# Interface chemistry of a minibinder against a Pseudomonas Ig-like domain-containing protein

The target is a bacterial Ig-like domain-containing protein from Pseudomonas.

Target sequence: MSTRDEQISQPPPAPTITYPEQGSTTGPATLLLGSGIPDALVQVWNIENTHSLGAGKVSANGRWAFSISGAQAQGQQRIHAHQTYAGNTSQWSDERAYEVRLRPAIDVPLVLKPIEGAQVDAPPVFSGDVTRAEGFVSIFDLDTGLEIARAGVENDRKWATPAEHRLPVGQYRISAVHNIAGETSDWGRVRTFTVAARTGDELLGVARLRALTQNALRKISSIWR

Starting binder sequence: SFKNMSFEEQVDVMVKILRELKKEMEEEGLFSDKEIKAEVKYAARQALNINLGYNPEAAKEYNSPEKRREKVEEILKRVN

Backbone model:
Amino acid sequence: MSTRDEQISQPPPAPTITYPEQGSTTGPATLLLGSGIPDALVQVWNIENTHSLGAGKVSANGRWAFSISGAQAQGQQRIHAHQTYAGNTSQWSDERAYEVRLRPAIDVPLVLKPIEGAQVDAPPVFSGDVTRAEGFVSIFDLDTGLEIARAGVENDRKWATPAEHRLPVGQYRISAVHNIAGETSDWGRVRTFTVAARTGDELLGVARLRALTQNALRKISSIWR
Amino acid sequence: SFKNMSFEEQVDVMVKILRELKKEMEEEGLFSDKEIKAEVKYAARQALNINLGYNPEAAKEYNSPEKRREKVEEILKRVN
């Protein structure tokens, strides 16, 4: 169709950084989230282009997420991102500015379940430990950037919760923070797990519904191309 | 062309596609109303995220979970 001819020579649009929020404060183990074109490679750099903060692929739902390797320096940070799609690299995004403070007084939560690489049923149960018996643990899907579970911390410094929503079959990467009175820990260790298929009859229904959805989402994505 | 549409016109196209999706689910005859509603909600969220991935100006406006939830609910009212 004629719209495909218009895409041959044009660079993709810049990606969007959505986390950290503009003007916010974070710890040095920064988690980065945003939006982009499915399957594009997003690269994030400091605004001066002297240090890479990392790279990640945009998921099928148009979101990207990754933790930086290492730590950011204390103080004001200014970053931007670009994405490469089908061999073409976008302009840089608008600047994202935020402050990094030294490690928060709150230790990162320990995620004990699911264990790294586990296969689990839907919905998974998340559980673990913290060092202070206050507040709650928030669990984020790193591919979507969305909070998928929140658990109050028990008096014995343990926490457990199912996912807030049914998770589709597939592989997941998550991180967690411990929140006490609005102050958060740094991002906890990334945990990977797989949500497995269920029984045959249930699998057929869930898989068929999701296949119809994926076809519709492909139509939406293809309009841009 | 689609790139010349406003964001709201692009949302109109999304709603049209999601309505067709909902119709397909209903015509299969295999799913309950609850299953269809849940999947359409999932589809609307993902459709918005995809469109924002291609549309940085709109992504700047819808940069918070609250604004995205509001937009998803608006879309769902039009689909249902």

Every structure and binding outcome described here is predicted by computation rather than measured.

## Contacts along the target helix from L209 to W224

Following the binder swap N51T, the target is predicted to be bound better than by the starting design. In the binder's second helix, both asparagine and threonine hydrogen-bond to target W224 and lie against it. Binder M5 and V13 now also reach this tryptophan, while binder K3 loses a hydrogen bond to target Q10. The branched threonine may keep the polar contact while letting its neighbours close around the ring. This variant becomes the template, the best design so far, on which further swaps are made.

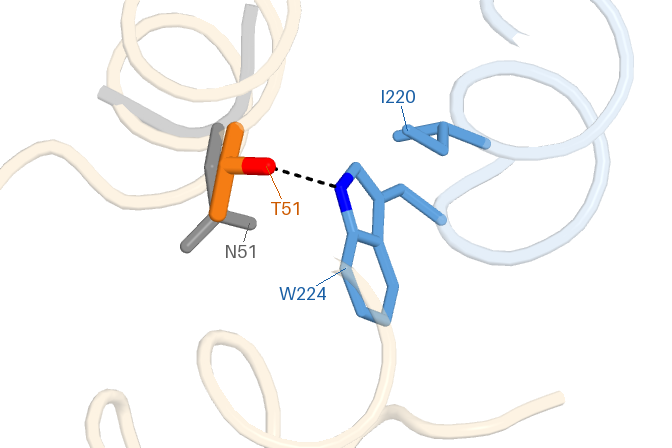
N51T beside target I220 and W224, with the old side chain gray, the new one orange and target residues blue. Here and below, any dashes link polar atoms that lie close in one sampled model; the text follows the consensus of the predictions, so the two can differ.

For M25F+T51V, the predicted verdict on binding is unfavorable. In the template, binder M25 rests on target L209, but the variant cannot be placed reliably. Valine resembles threonine in shape yet lacks its hydrogen-bonding hydroxyl, and phenylalanine is bulkier and stiffer than methionine, so either swap could be responsible.

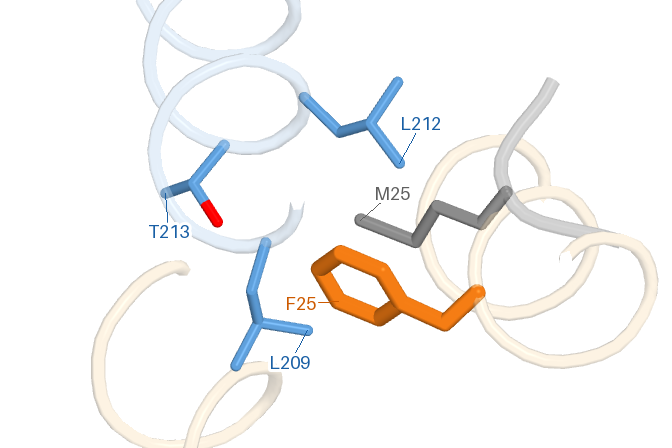
M25F with target L209, L212 and T213.

With M25V+Y54H, modelled binding is weakened relative to the template. Binder V25 keeps target L209 and adds L212. Binder Y54 touches target I37, P38, W224 and R225 and hydrogen-bonds to S221, whereas histidine retains only W224. The binder shifts, and its M5 and V13 leave the tryptophan. These losses suggest that the smaller ring is the costlier change, although it is not tested alone.

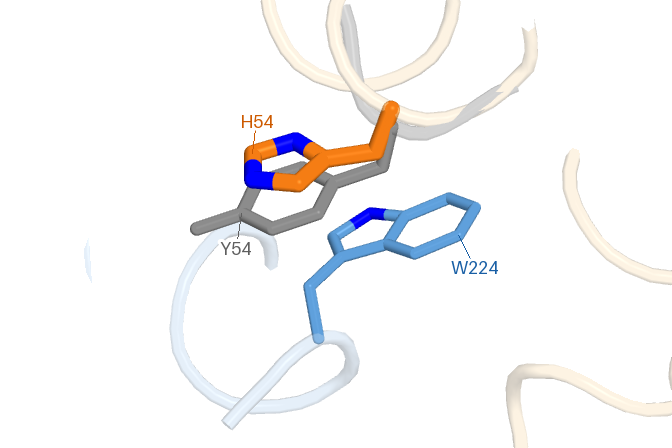
Y54H beside target W224, with the old binder laid onto the new pose.

Against the template, L21W+T51Y is predicted to lose heavily on binding. Binder L21, in the first helix, fits among target L212, T213 and A216, and binder T51 meets target W224. No dependable arrangement emerges for the variant, perhaps because one or both sites lack room for a large aromatic ring.

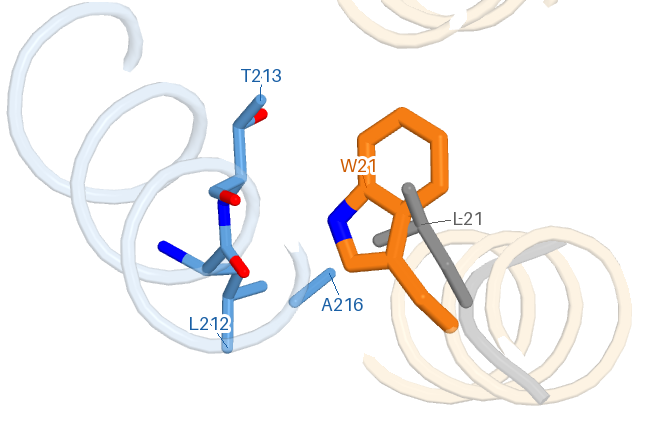
L21W among target L212, T213 and A216.

If Q46L+T51V is applied to the binder, binding is expected to go down. Binder Q46 hydrogen-bonds to target N61 and leans on L217, so both swaps remove a hydrogen-bonding side chain. Placement is again uncertain. The recurrence of T51V casts suspicion on the missing hydroxyl without isolating it.

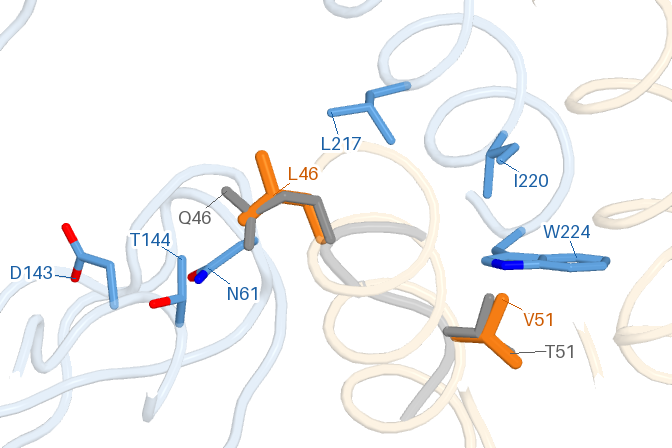
Q46L+T51V laid onto the earlier pose, with target residues including N61, L217, I220 and W224.

Following Q10F+Y54Q, the target is predicted to be bound worse than by the template. Binder F10 adds target I223 to that position's contact with W224. Binder Q54 hydrogen-bonds to the tryptophan but gives up the tyrosine's other partners. As the binder shifts, its K41 and R45 find contacts around target P162, but its M5 and V13 leave target W224 and its T51 hydrogen bond breaks. The disruption around the tryptophan plausibly outweighs the gains.

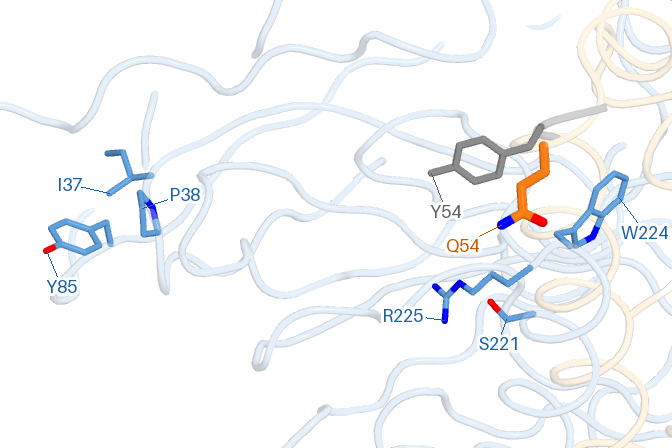
Y54Q with target I37, P38, Y85, S221, W224 and R225.

## The binder's N-terminal loop and second helix

For F2R+N49K, the computed verdict on binding is neutral. Binder position 2 trades target I223 for packing and backbone hydrogen bonds with W224 and R225. Binder position 49 loses target N61 and R63, and the lysine finds no lasting partner in the shifted complex. The effects may cancel, or both may be small. The template is kept.

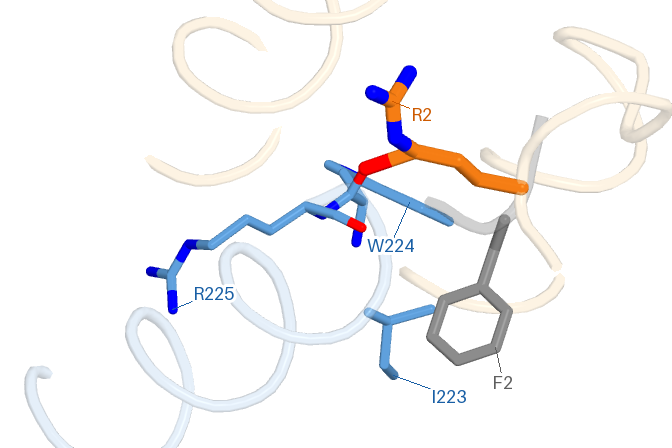
F2R near target I223, W224 and R225.

With E39H, predicted binding is greatly weakened relative to the template. Binder E39 forms a salt bridge with target R210, hydrogen-bonds to T213 and lies against L209. With histidine, no trustworthy complex is obtained. This single swap shows that the position matters, probably because a mostly neutral ring cannot replace a carboxylate facing arginine.

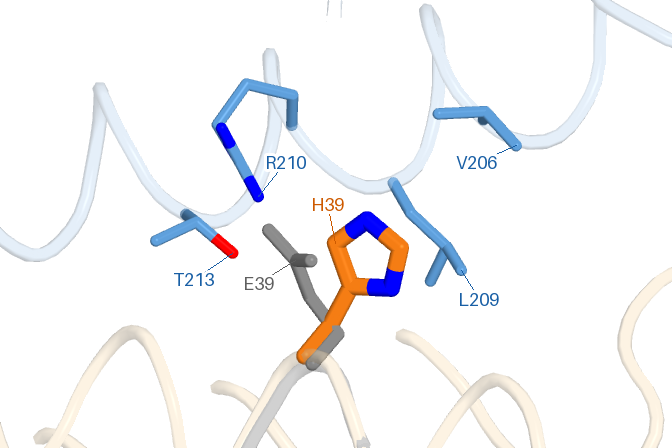
E39H laid onto the earlier pose, with target V206, L209, R210 and T213.

Against the template, N49W likely ties on predicted binding and is not carried forward. The binder shifts, and tryptophan, like lysine before it, makes no stable contact. The asparagine's contacts with target N61 and R63 therefore appear dispensable.

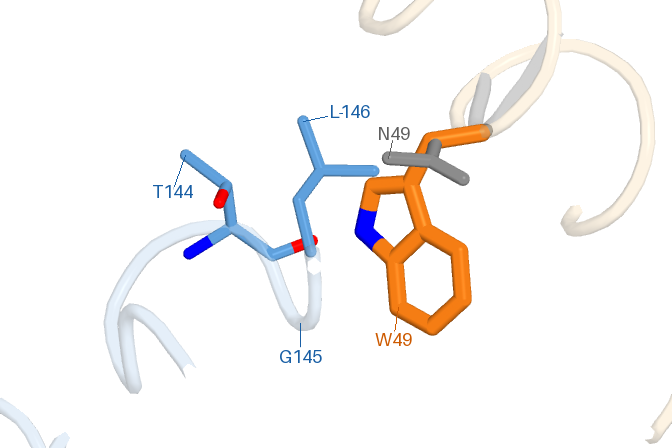
N49W near target T144, G145 and L146, with the old binder laid onto the new pose.

If E39D+A43I is applied, binding is expected to fall sharply, and the binder's position becomes uncertain. Aspartate keeps the charge but is one methylene shorter, so it may fail to reach target R210 and T213. Binder A43 only grazes target T213 and L217, and isoleucine could crowd that space. The two explanations cannot be separated.

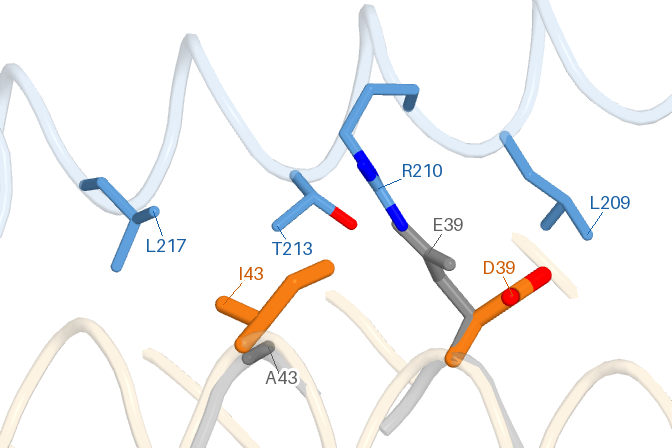
E39D+A43I laid onto the earlier pose, with target L209, R210, T213 and L217.

Following I50A+T51F, the target is predicted to be bound far worse than by the template. Binder I50 packs against target N61, L217 and S221 and shares a backbone hydrogen bond with N61. Alanine removes most of that side chain, while phenylalanine replaces the small polar partner of target W224 with a large ring. Either could explain why the variant has no reliable placement.

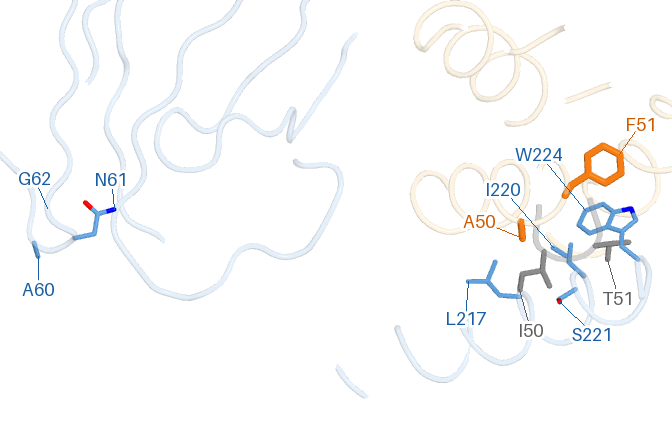
I50A+T51F with target residues including N61, L217, S221 and W224.

## The target surfaces around P162, R150 and W224

For K34D+K41F, the predicted verdict on binding is strongly favorable. Neither lysine, both in the binder's second helix, holds a consistent contact, whereas binder D34 meets target V125 and binder F41 lies on target P162. The binder shifts, bringing its A38 against target P123 and P162. Binder E39 packs less against target R210 but keeps that salt bridge and adds another with R166. Binder Y42 leaves target R210 and T213 for the neighbouring loops.

Aromatic rings pack well on proline, and removing two positive charges may ease the approach to a surface bearing arginines, but neither swap can be credited alone. Both join N51T in the new template.

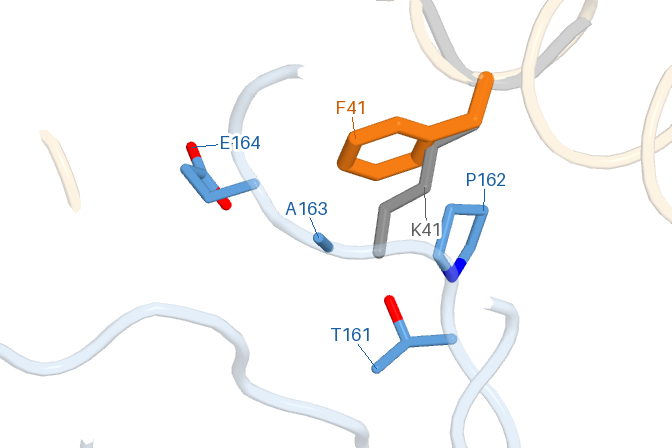
K41F with target T161, P162, A163 and E164, the old binder laid onto the new pose.

With R69G+K77E, modelled binding is greatly weakened relative to this template. Binder R69, in the fourth helix, forms a salt bridge with target E164 and lies against R150 despite their like charges. Binder K77 only brushes target E154. Neither replacement keeps a contact, and binder E73 loses its hydrogen bond to the backbone of target G152. Losing the arginine seems the likelier cause, and glycine may also loosen the helix.

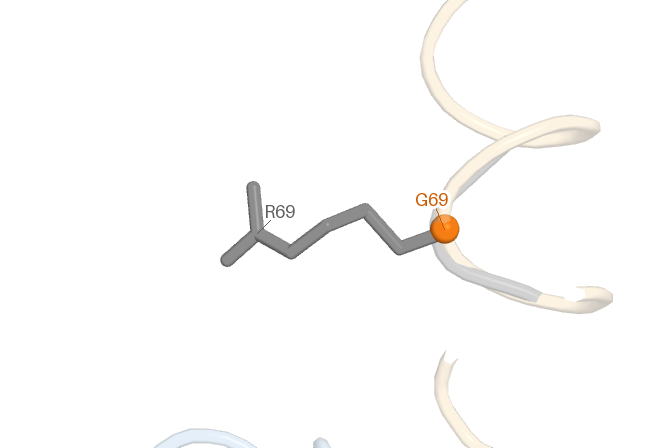
R69G with the old binder laid onto the new pose and no target residue near enough to draw.

Against the template, Q10L+Y54I is expected to tie on binding and is not retained. Both new side chains touch target W224, though binder position 54 loses target R225 and binder M5 leaves the tryptophan. In this template, binder Y54 already lacks its earlier contacts with target I37, P38 and S221, so there may be less to lose than in the histidine and glutamine variants.

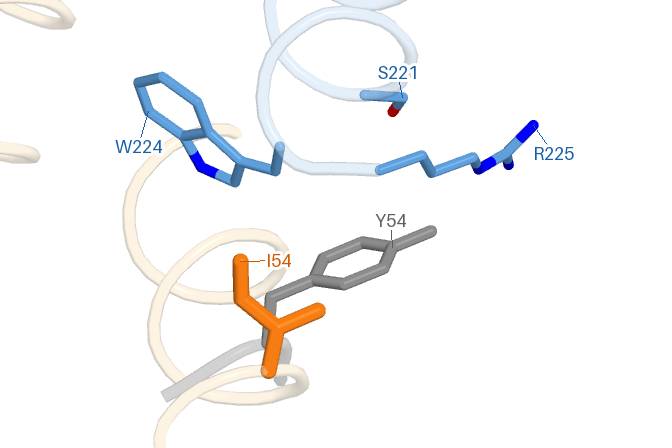
Y54I beside target S221, W224 and R225.

If F31P+Y42E is applied, predicted binding drops steeply. In the binder loop at position 31, proline keeps target G205 and L209 but loses R208. Binder Y42 nestles against target P123, H165 and R166 and hydrogen-bonds to the A163 backbone, whereas glutamate merely skims the like-charged target E164. Binder R45 also loses its salt bridge to that residue. Lost aromatic packing and charge repulsion could both contribute.

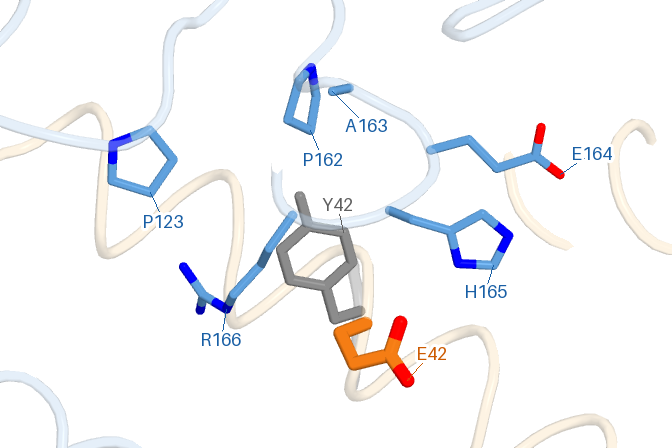
Y42E with target P123 and the stretch from P162 to R166.

Following K37V, the target is predicted to be bound about as well as by the template, which is kept. Both side chains touch target V125, suggesting that this contact needs neither the length nor the charge of lysine.

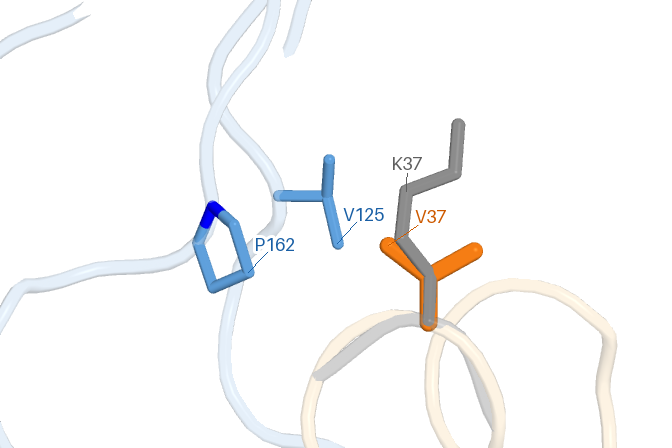
K37V near target V125 and P162.

For E35F+A38M, the computed verdict on binding is strongly unfavorable. Binder F35 keeps target A122 and adds R198, V206 and L209, while binder M38 retains target P123 and P162. Binder Y42 even gains hydrogen bonds to the target backbone. However, binder E39 loses its hydrogen bond and packing with target T213, and binder F31 loses target R208. The contacts do not readily explain so large a decline, though the added bulk may prop the second helix away from the target helix.

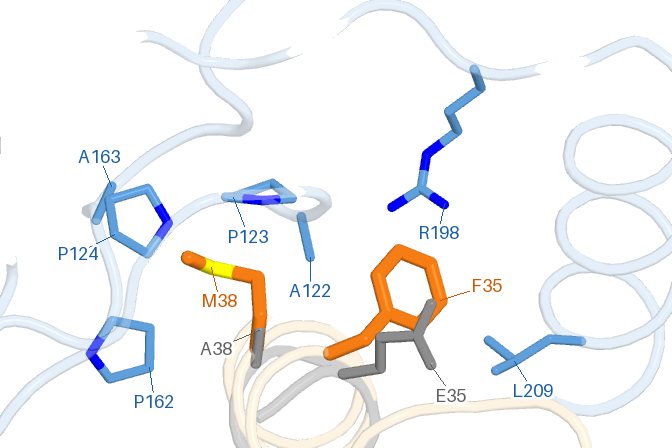
E35F+A38M with target residues including A122, P123, P162, R198 and L209.

## The interface as a whole

The best design is N51T+K34D+K41F, which is predicted to bind far better than the start and has a confidently modelled interface.

Final binder sequence: SFKNMSFEEQVDVMVKILRELKKEMEEEGLFSDDEIKAEVFYAARQALNITLGYNPEAAKEYNSPEKRREKVEEILKRVN

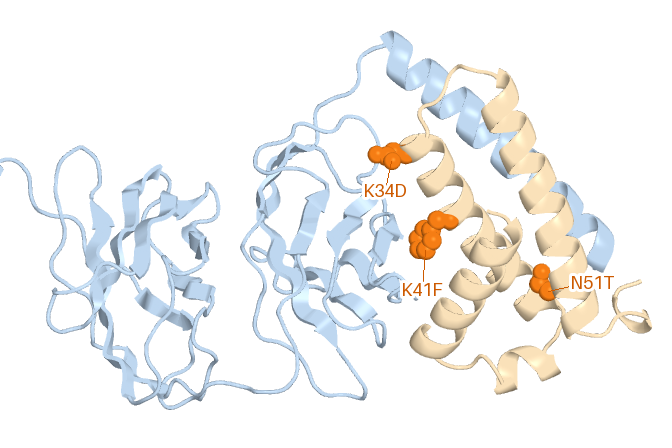
The final complex, with the target pale blue, the binder pale orange and the side chains changed by N51T+K34D+K41F as orange spheres.

The predictions favor a binder that covers both the target helix running to W224 and the surface around target P123 and P162. Along the helix, binder I17, L21, M25, F31 and I50 supply hydrophobic packing. A small hydrogen-bonding side chain at binder position 51, best threonine among those tried, meets target W224. Glutamate at binder position 39 links the two surfaces through target R166, R210 and T213. On the second surface, the favored binder combines aromatic rings at 41 and 42, aspartate at 34, a small residue at 38, and arginines at 45 and 69 facing target E164.

Binder positions 37 and 49 appear tolerant, and 10 and 54 accept aliphatic residues together in the final arrangement. The predictions argue most directly against replacing binder E39. On the less certain evidence of paired swaps, they also discourage valine or aromatics at 51, added bulk at 21, 35, 38 or 43, histidine or glutamine at 54, and trimming the side chains at 31, 42, 50 or 69.